Substitutions in a minibinder against a putative Sphingomonadaceae restriction endonuclease

The starting design is a 68-residue minibinder that rests one strand and two helices against a putative restriction endonuclease domain-containing protein from Sphingomonadaceae.

Target sequence: MNMMPSSDLQPFRLRIEDYELLDRAGAFEDQKVELVEGAIITVNAQFQAHTVVQARLAFRLQVALEAMASPLMALPEASLALPPHNLPNPDILIARAVADRSYFRVEQVAIVIEVSDSTLRRDLGGKRTLYAVNNIPEYWVVDVDGRQVHQFWTPVDGSYADSRIVSLAGALQSATLPDLTIDGHGIL

Starting design: QEFYRDEDGNFVALSADSPPEFDLVSLLEIKRKVERNIRRHGPGPPADEVLQLILDLIAQTRARIAAQ

The predicted pose of the binder on its target:
């Protein structure tokens, strides 16, 4: 319950269950939204470059996962529960799926991937911290305008200890799953 | 309707970081949508929980406006 002391006004801190109640009631039926640090954030309309990169990247990753007989899938537009106050919708999630009526949980996730057109600052800032604090093993930020991929791994004490930047057009290799490598040529 | 935009240009429907006047507008719109949905699908006990949550958020937001 959102309680506000009169002398110490608190920011909104919606929980996942608050979000679910509002969503089931139709509060967001005309919008794509995420719950991030207790706030409802709407998703802007996407330009074609974001959509093309997301689609091609997810497809190539899925092909590579199947070729290595991995139990992981490349899942676009998944909802990832990071309780109590976070339900982001990563652009691509590399995860094991159980195909039931639940959100993905951290223990299912190998890699979170955000494709950044207009959201680069948030994806390299607050979302990077959010995923590190929740011990997501590897995080990618695909910088569409810069034609590069920021890769972060080794979450320790709320930050990623390791990182690199690679060309979007080059080899895109997972740091934590090195057999997962795709050719980035022609993604954009 | 007016929408708050963050530093990246994303629309923000409900956030402690947004000006509370925009949050109030968003909450009133959310309330209208929920009331419409209840009318379309009929009333029920869960509707009271949803509306109470929305009213609590509206009250919190009015308090933030008053404290400015």

Binder residues F11 to L14 run alongside the target strand at I40 to T42, held by backbone hydrogen bonds. The binder's first helix lies over target A25, A27 and E29, and its second covers a largely hydrophobic surface formed by target F12, L21 and L22. All structures and effects described here come from a computational model and, though plausible, have not been checked by experiment. Each variant is made from, and compared with, the running best.

The first variant is F11Q, in the binder strand, where F11 hydrogen-bonds to target T42 through its backbone. The substitution is expected to enhance affinity greatly and is carried forward. Q11 makes the same bonds, so the contacts do not explain the gain, although a polar side chain may suit a site where the ring had little to pack against.

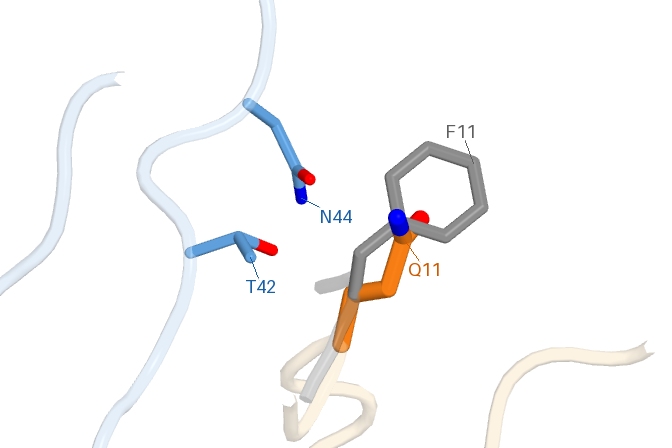
F11Q near target T42 and N44, with the old side chain in gray, the new one in orange and target residues in blue. Here and below, any dashes link polar atoms that lie close in one sampled model; the discussion ignores those that don't recur across predictions.

L14G removes a binder side chain just past the strand, where the leucine contacts target F12 and I40 and shares a backbone hydrogen bond with I40. This is expected to reduce affinity sharply. The variant has no reliable placement on the target, perhaps because this design depends on the leucine to anchor the end of its strand.

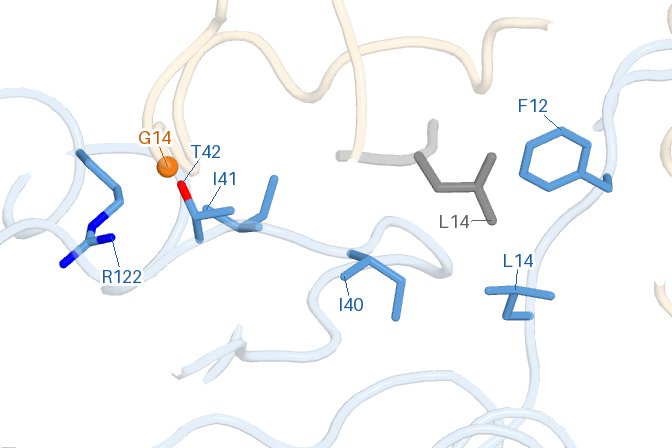
L14G laid onto the earlier design's pose, near target F12, L14 and I40 to T42.

In the first helix, N37H replaces an asparagine that lies against target A25 and hydrogen-bonds to its backbone. Reduced affinity is expected. H37 covers target A25 and G26, and its hydrogen bond moves to the backbone of target R24, possibly a less favorable way to meet the end of that helix.

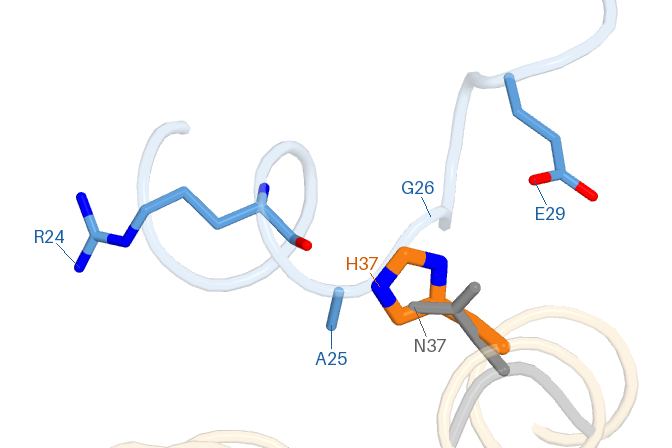
N37H beside target R24, A25, G26 and E29.

V50I adds one carbon to a second-helix valine nestled among target L21, L22 and A25. The change is expected to reduce affinity substantially. I50 still meets L21 and A25 but loses L22, while binder N10 picks up target R122. The site may be too tight to seat a larger side chain.

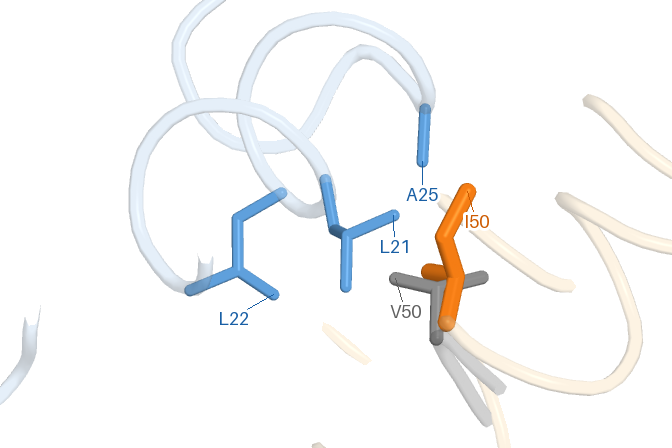
V50I among target L21, L22 and A25.

Farther along that helix, Q60Y replaces a glutamine that only grazes target Q10 and F12. A large reduction in affinity is predicted. Y60 lies against target Q10, P11 and F12 and hydrogen-bonds to the Q10 backbone, but the binder shifts and its Q11 loses backbone pairing with target T42. The new contacts seem to come at the expense of the strand.

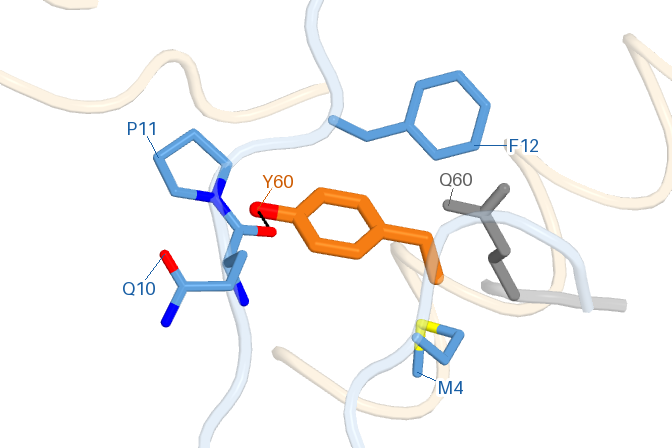
Q60Y with target Q10, P11 and F12.

V12K puts a lysine in the binder strand where valine rests on target I41. It is expected to reduce affinity markedly, and no dependable bound arrangement emerges. Valine favors strand geometry and matches a hydrophobic neighbor, and a flexible, charged side chain probably serves neither purpose as well.

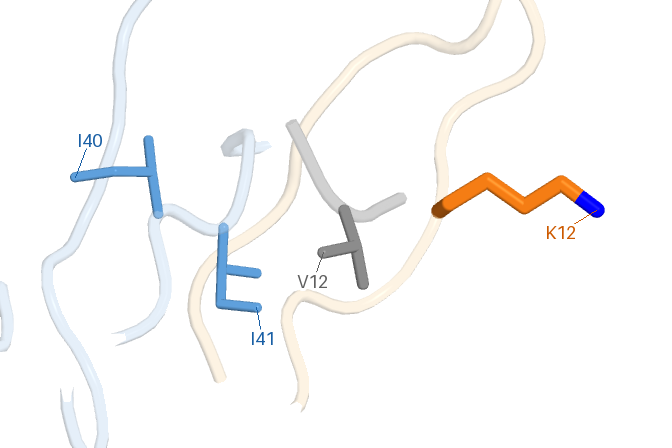
V12K laid onto the earlier design's pose, near target I40 and I41.

Q11F/Q52R restores phenylalanine at the strand position paired with target T42 and changes a second-helix glutamine that has no consistent target contact. Together they are expected to reduce affinity greatly, and the binder's position becomes uncertain. This agrees with the earlier preference for Q11, though R52 may contribute.

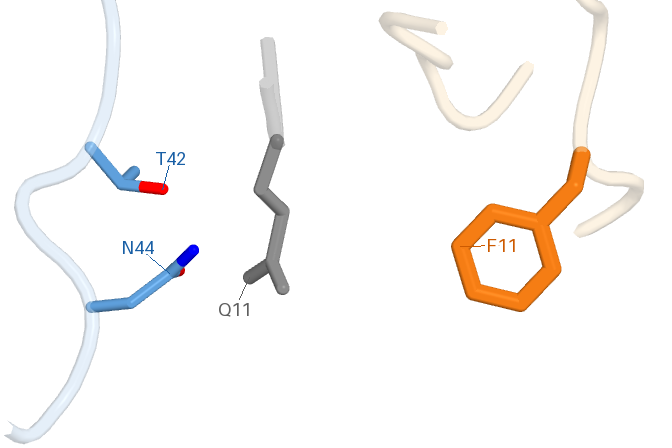
Q11F laid onto the earlier design's pose, near target T42 and N44.

E49F/Q60F places two aromatic rings on the second helix, where E49 contacts target L21 and Q60 brushes target Q10 and F12. Expected affinity falls steeply. The model cannot settle on a placement, which may mean that the added bulk disturbs the seating of the helix, but neither substitution can be singled out.

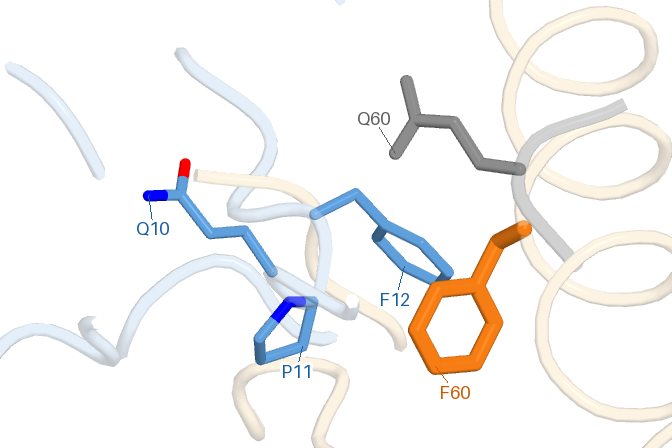
Q60F laid onto the earlier design's pose, near target Q10, P11 and F12.

N37H/P46E changes both the asparagine bonded to target A25 and a proline, early in the second helix, that touches target L21. The pair is expected to enhance affinity and joins F11Q in the running best. H37 rests on target A25 and G26, while E46 keeps the L21 contact and adds a salt bridge to target R24. Because N37H alone was unfavorable, the gain likely comes from E46, either directly or in combination with the histidine.

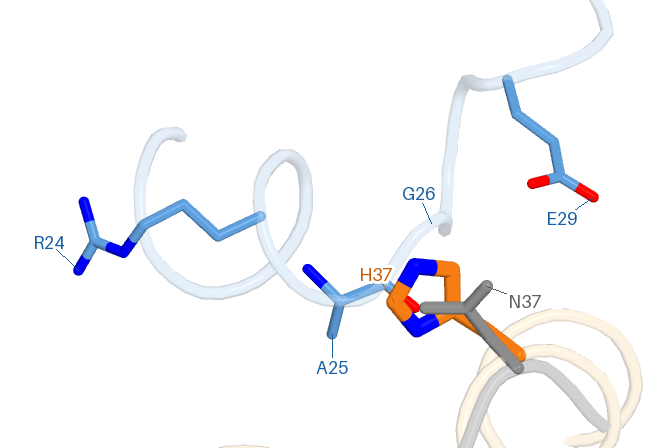
N37H in the double variant, beside target R24, A25, G26 and E29.

L14K introduces a charge in place of the binder leucine that sits against target F12 and I40. This variant is expected to reduce affinity considerably. K14 finds no lasting partner, and the binder moves, losing the bonds from Q11 to target T42 and bringing its F22 onto target L14, A39 and I40. The hydrophobic patch probably accommodates lysine poorly.

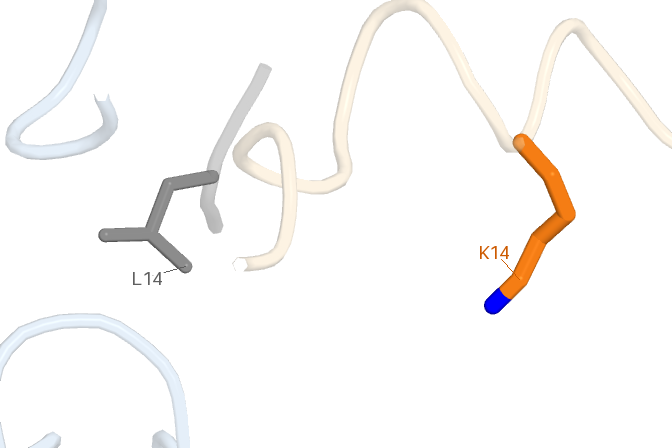
L14K with the old binder laid onto the new pose and no target residue close enough to draw.

L14G, now in the presence of H37 and E46, again removes the leucine that contacts target F12 and I40. Here it is expected to enhance affinity, and it is retained. G14 only skims target P11, F12 and A39, but the loop before the strand gains contacts: binder D8 meets target T119, and binder G9 and N10 hydrogen-bond to target N44. With the helices perhaps better anchored, glycine may let the strand settle differently without dislodging the binder.

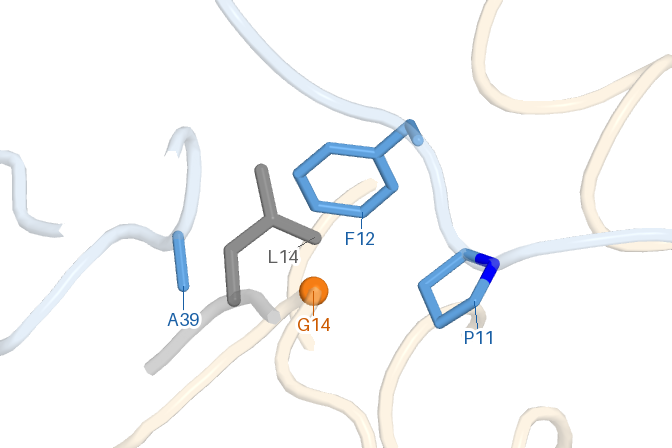
L14G with the old binder laid onto the new pose, near target P11, F12 and A39.

A13G alters the adjacent strand residue, whose backbone pairs with target I40. The prediction is reduced affinity. G13 loses that pairing and makes only glancing contact with target F12 and A39. The loop's recent contacts also disappear, although binder R5 gains hydrogen bonds to target T42 and N44. Two consecutive glycines may leave the strand too flexible.

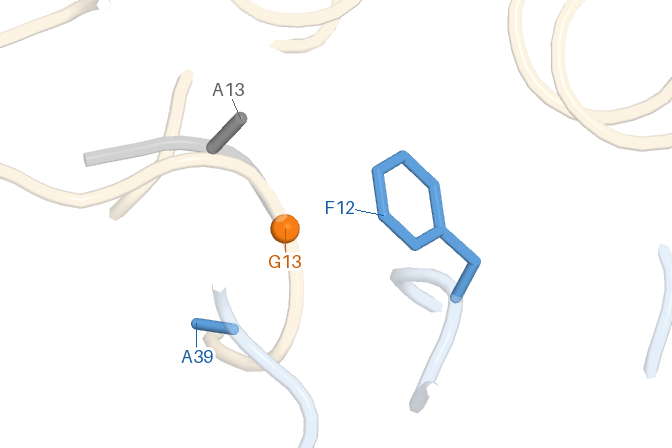
A13G with the old binder laid onto the new pose, near target F12 and A39.

H37S/R64Y affects both helices. H37 covers target A25 and G26 and bonds to the A25 backbone, while R64 lies along target L9 to P11 and bonds to the L9 backbone. The combination is expected to reduce affinity. S37 keeps the hydrogen bond without the packing, and Y64 keeps the packing without the hydrogen bond, so either loss could be responsible.

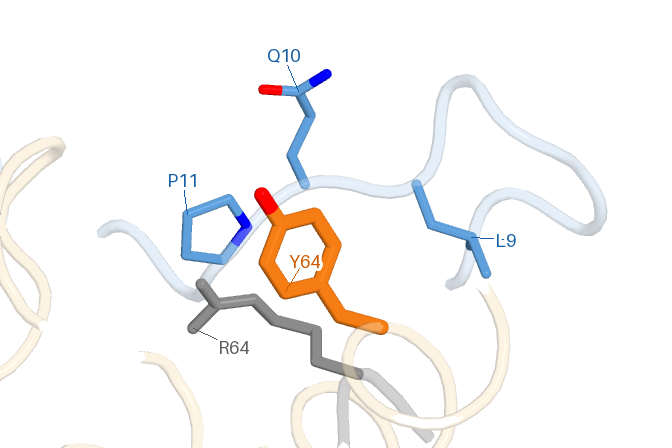
R64Y alongside target L9, Q10 and P11.

In N10W/Q60I, the original loop asparagine touches target I41 and bonds to the backbone of target N44, and the glutamine touches target F12 and bonds to the backbone of target Q10. Much lower affinity is expected. I60 retains only the F12 contact, W10 scarcely reaches target T129, and the shifted binder loses its pairing with target T42. Both nonpolar replacements give up hydrogen bonds that may help hold the binder in register.

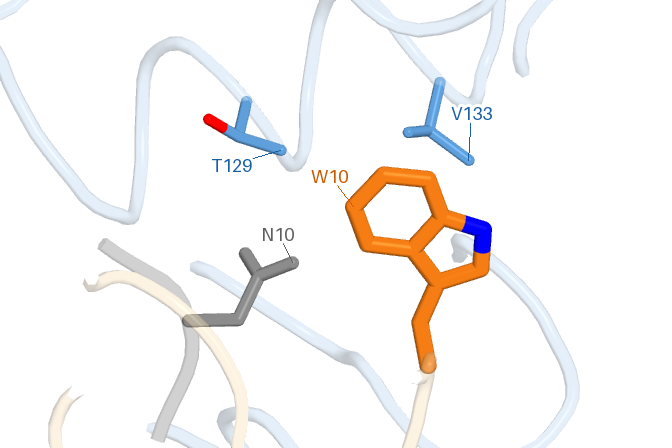
N10W with the old binder laid onto the new pose, near target T129 and V133.

D8L exchanges the loop aspartate resting on target T119 for a hydrophobic residue of similar size. Affinity is expected to stay about the same, and the running best keeps D8. L8 preserves the contact and adds a backbone hydrogen bond to target N44, suggesting that the charge is not essential here.

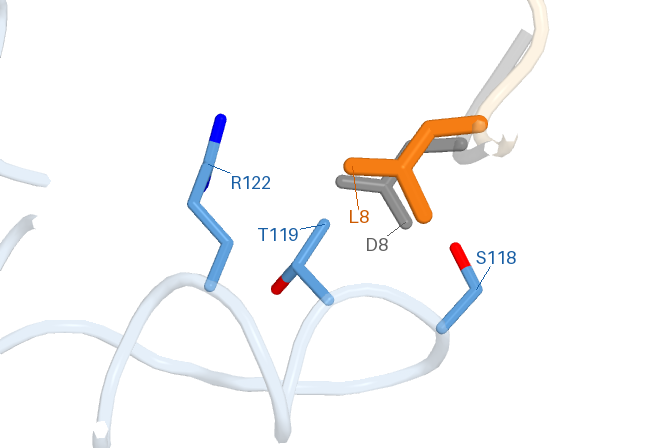
D8L near target S118, T119 and R122.

Near the binder's C terminus, A67M lengthens an alanine that lightly touches target L9. It is expected to reduce affinity strongly. M67 makes no persistent contact, and the distant binder residues G9 and N10 lose their bonds to target N44. The local contacts offer no clear explanation.

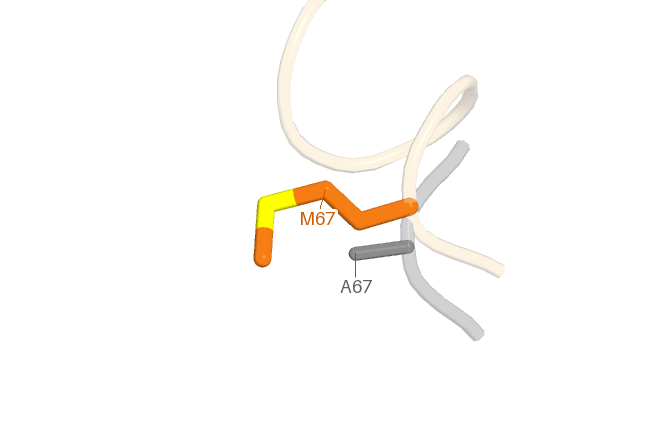
A67M with the old binder laid onto the new pose and no target residue close enough to draw.

V50F brings an aromatic ring to the site between target L21, L22 and A25. A large drop in affinity is expected. F50 reaches target D18 in place of A25, and binder V34, I54 and Q60 lose their packing against target A27, L22 and F12, respectively. As with isoleucine, the extra volume probably keeps the helices from sitting closely.

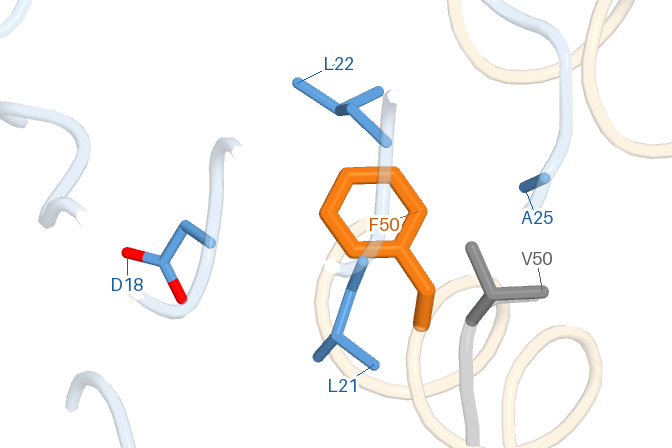
V50F among target D18, L21, L22 and A25.

H37Q replaces the histidine that lies over target A25 and G26 and bonds to the A25 backbone. Expected affinity is essentially unchanged, so H37 stays. Q37 makes only faint contact with target A25 and E29, which suggests that the histidine's particular contacts are dispensable in this design.

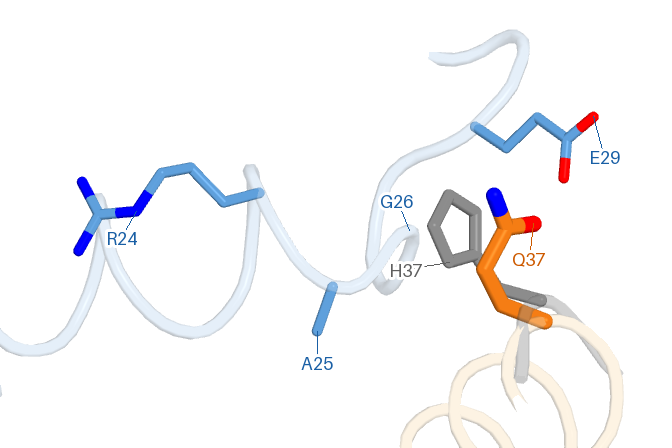
H37Q beside target R24, A25, G26 and E29.

The best design overall carries F11Q/L14G/N37H/P46E, which together are expected to enhance affinity greatly over the start. Its interface is predicted with confidence.

Final design: QEFYRDEDGNQVAGSADSPPEFDLVSLLEIKRKVERHIRRHGPGPEADEVLQLILDLIAQTRARIAAQ

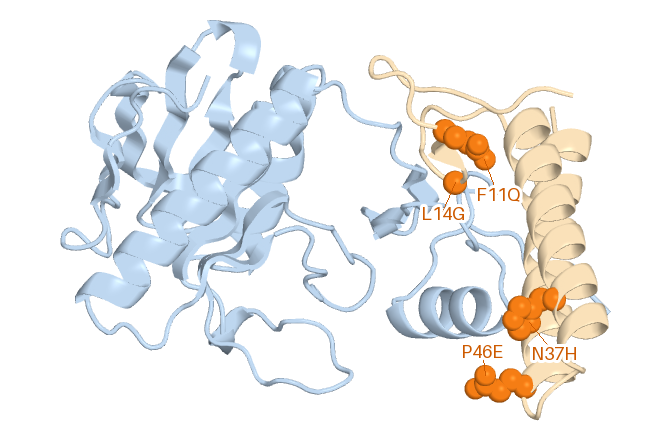
The final complex, with the target in pale blue, the binder in pale orange and the side chains that differ from the start as orange spheres.

The predictions favor a binder that pairs a strand with target I40 to T42 while laying a helix across target F12, L21, L22 and A25. On the binder strand, they prefer glutamine to phenylalanine at 11, valine to lysine at 12 and alanine to glycine at 13. On the second helix, V50, L53, I54 and L57 supply the hydrophobic contact, with position 50 best kept as small as valine. Polar binder residues surround this surface: E46 pairs with target R24, Q60 and R64 bond to the target backbone at Q10 and L9, and N10 bonds to that of N44. Position 8 accepts aspartate or leucine, and position 37 histidine or glutamine.

The predictions disfavor lysine at binder position 12 or 14, larger side chains at 50, an aromatic ring at 60 and methionine at 67. Glycine at 14 is favored only once H37 and E46 are present, so a substitution's value can depend on the rest of the design. Added local contacts are not expected to help when they pull the binder strand away from target T42.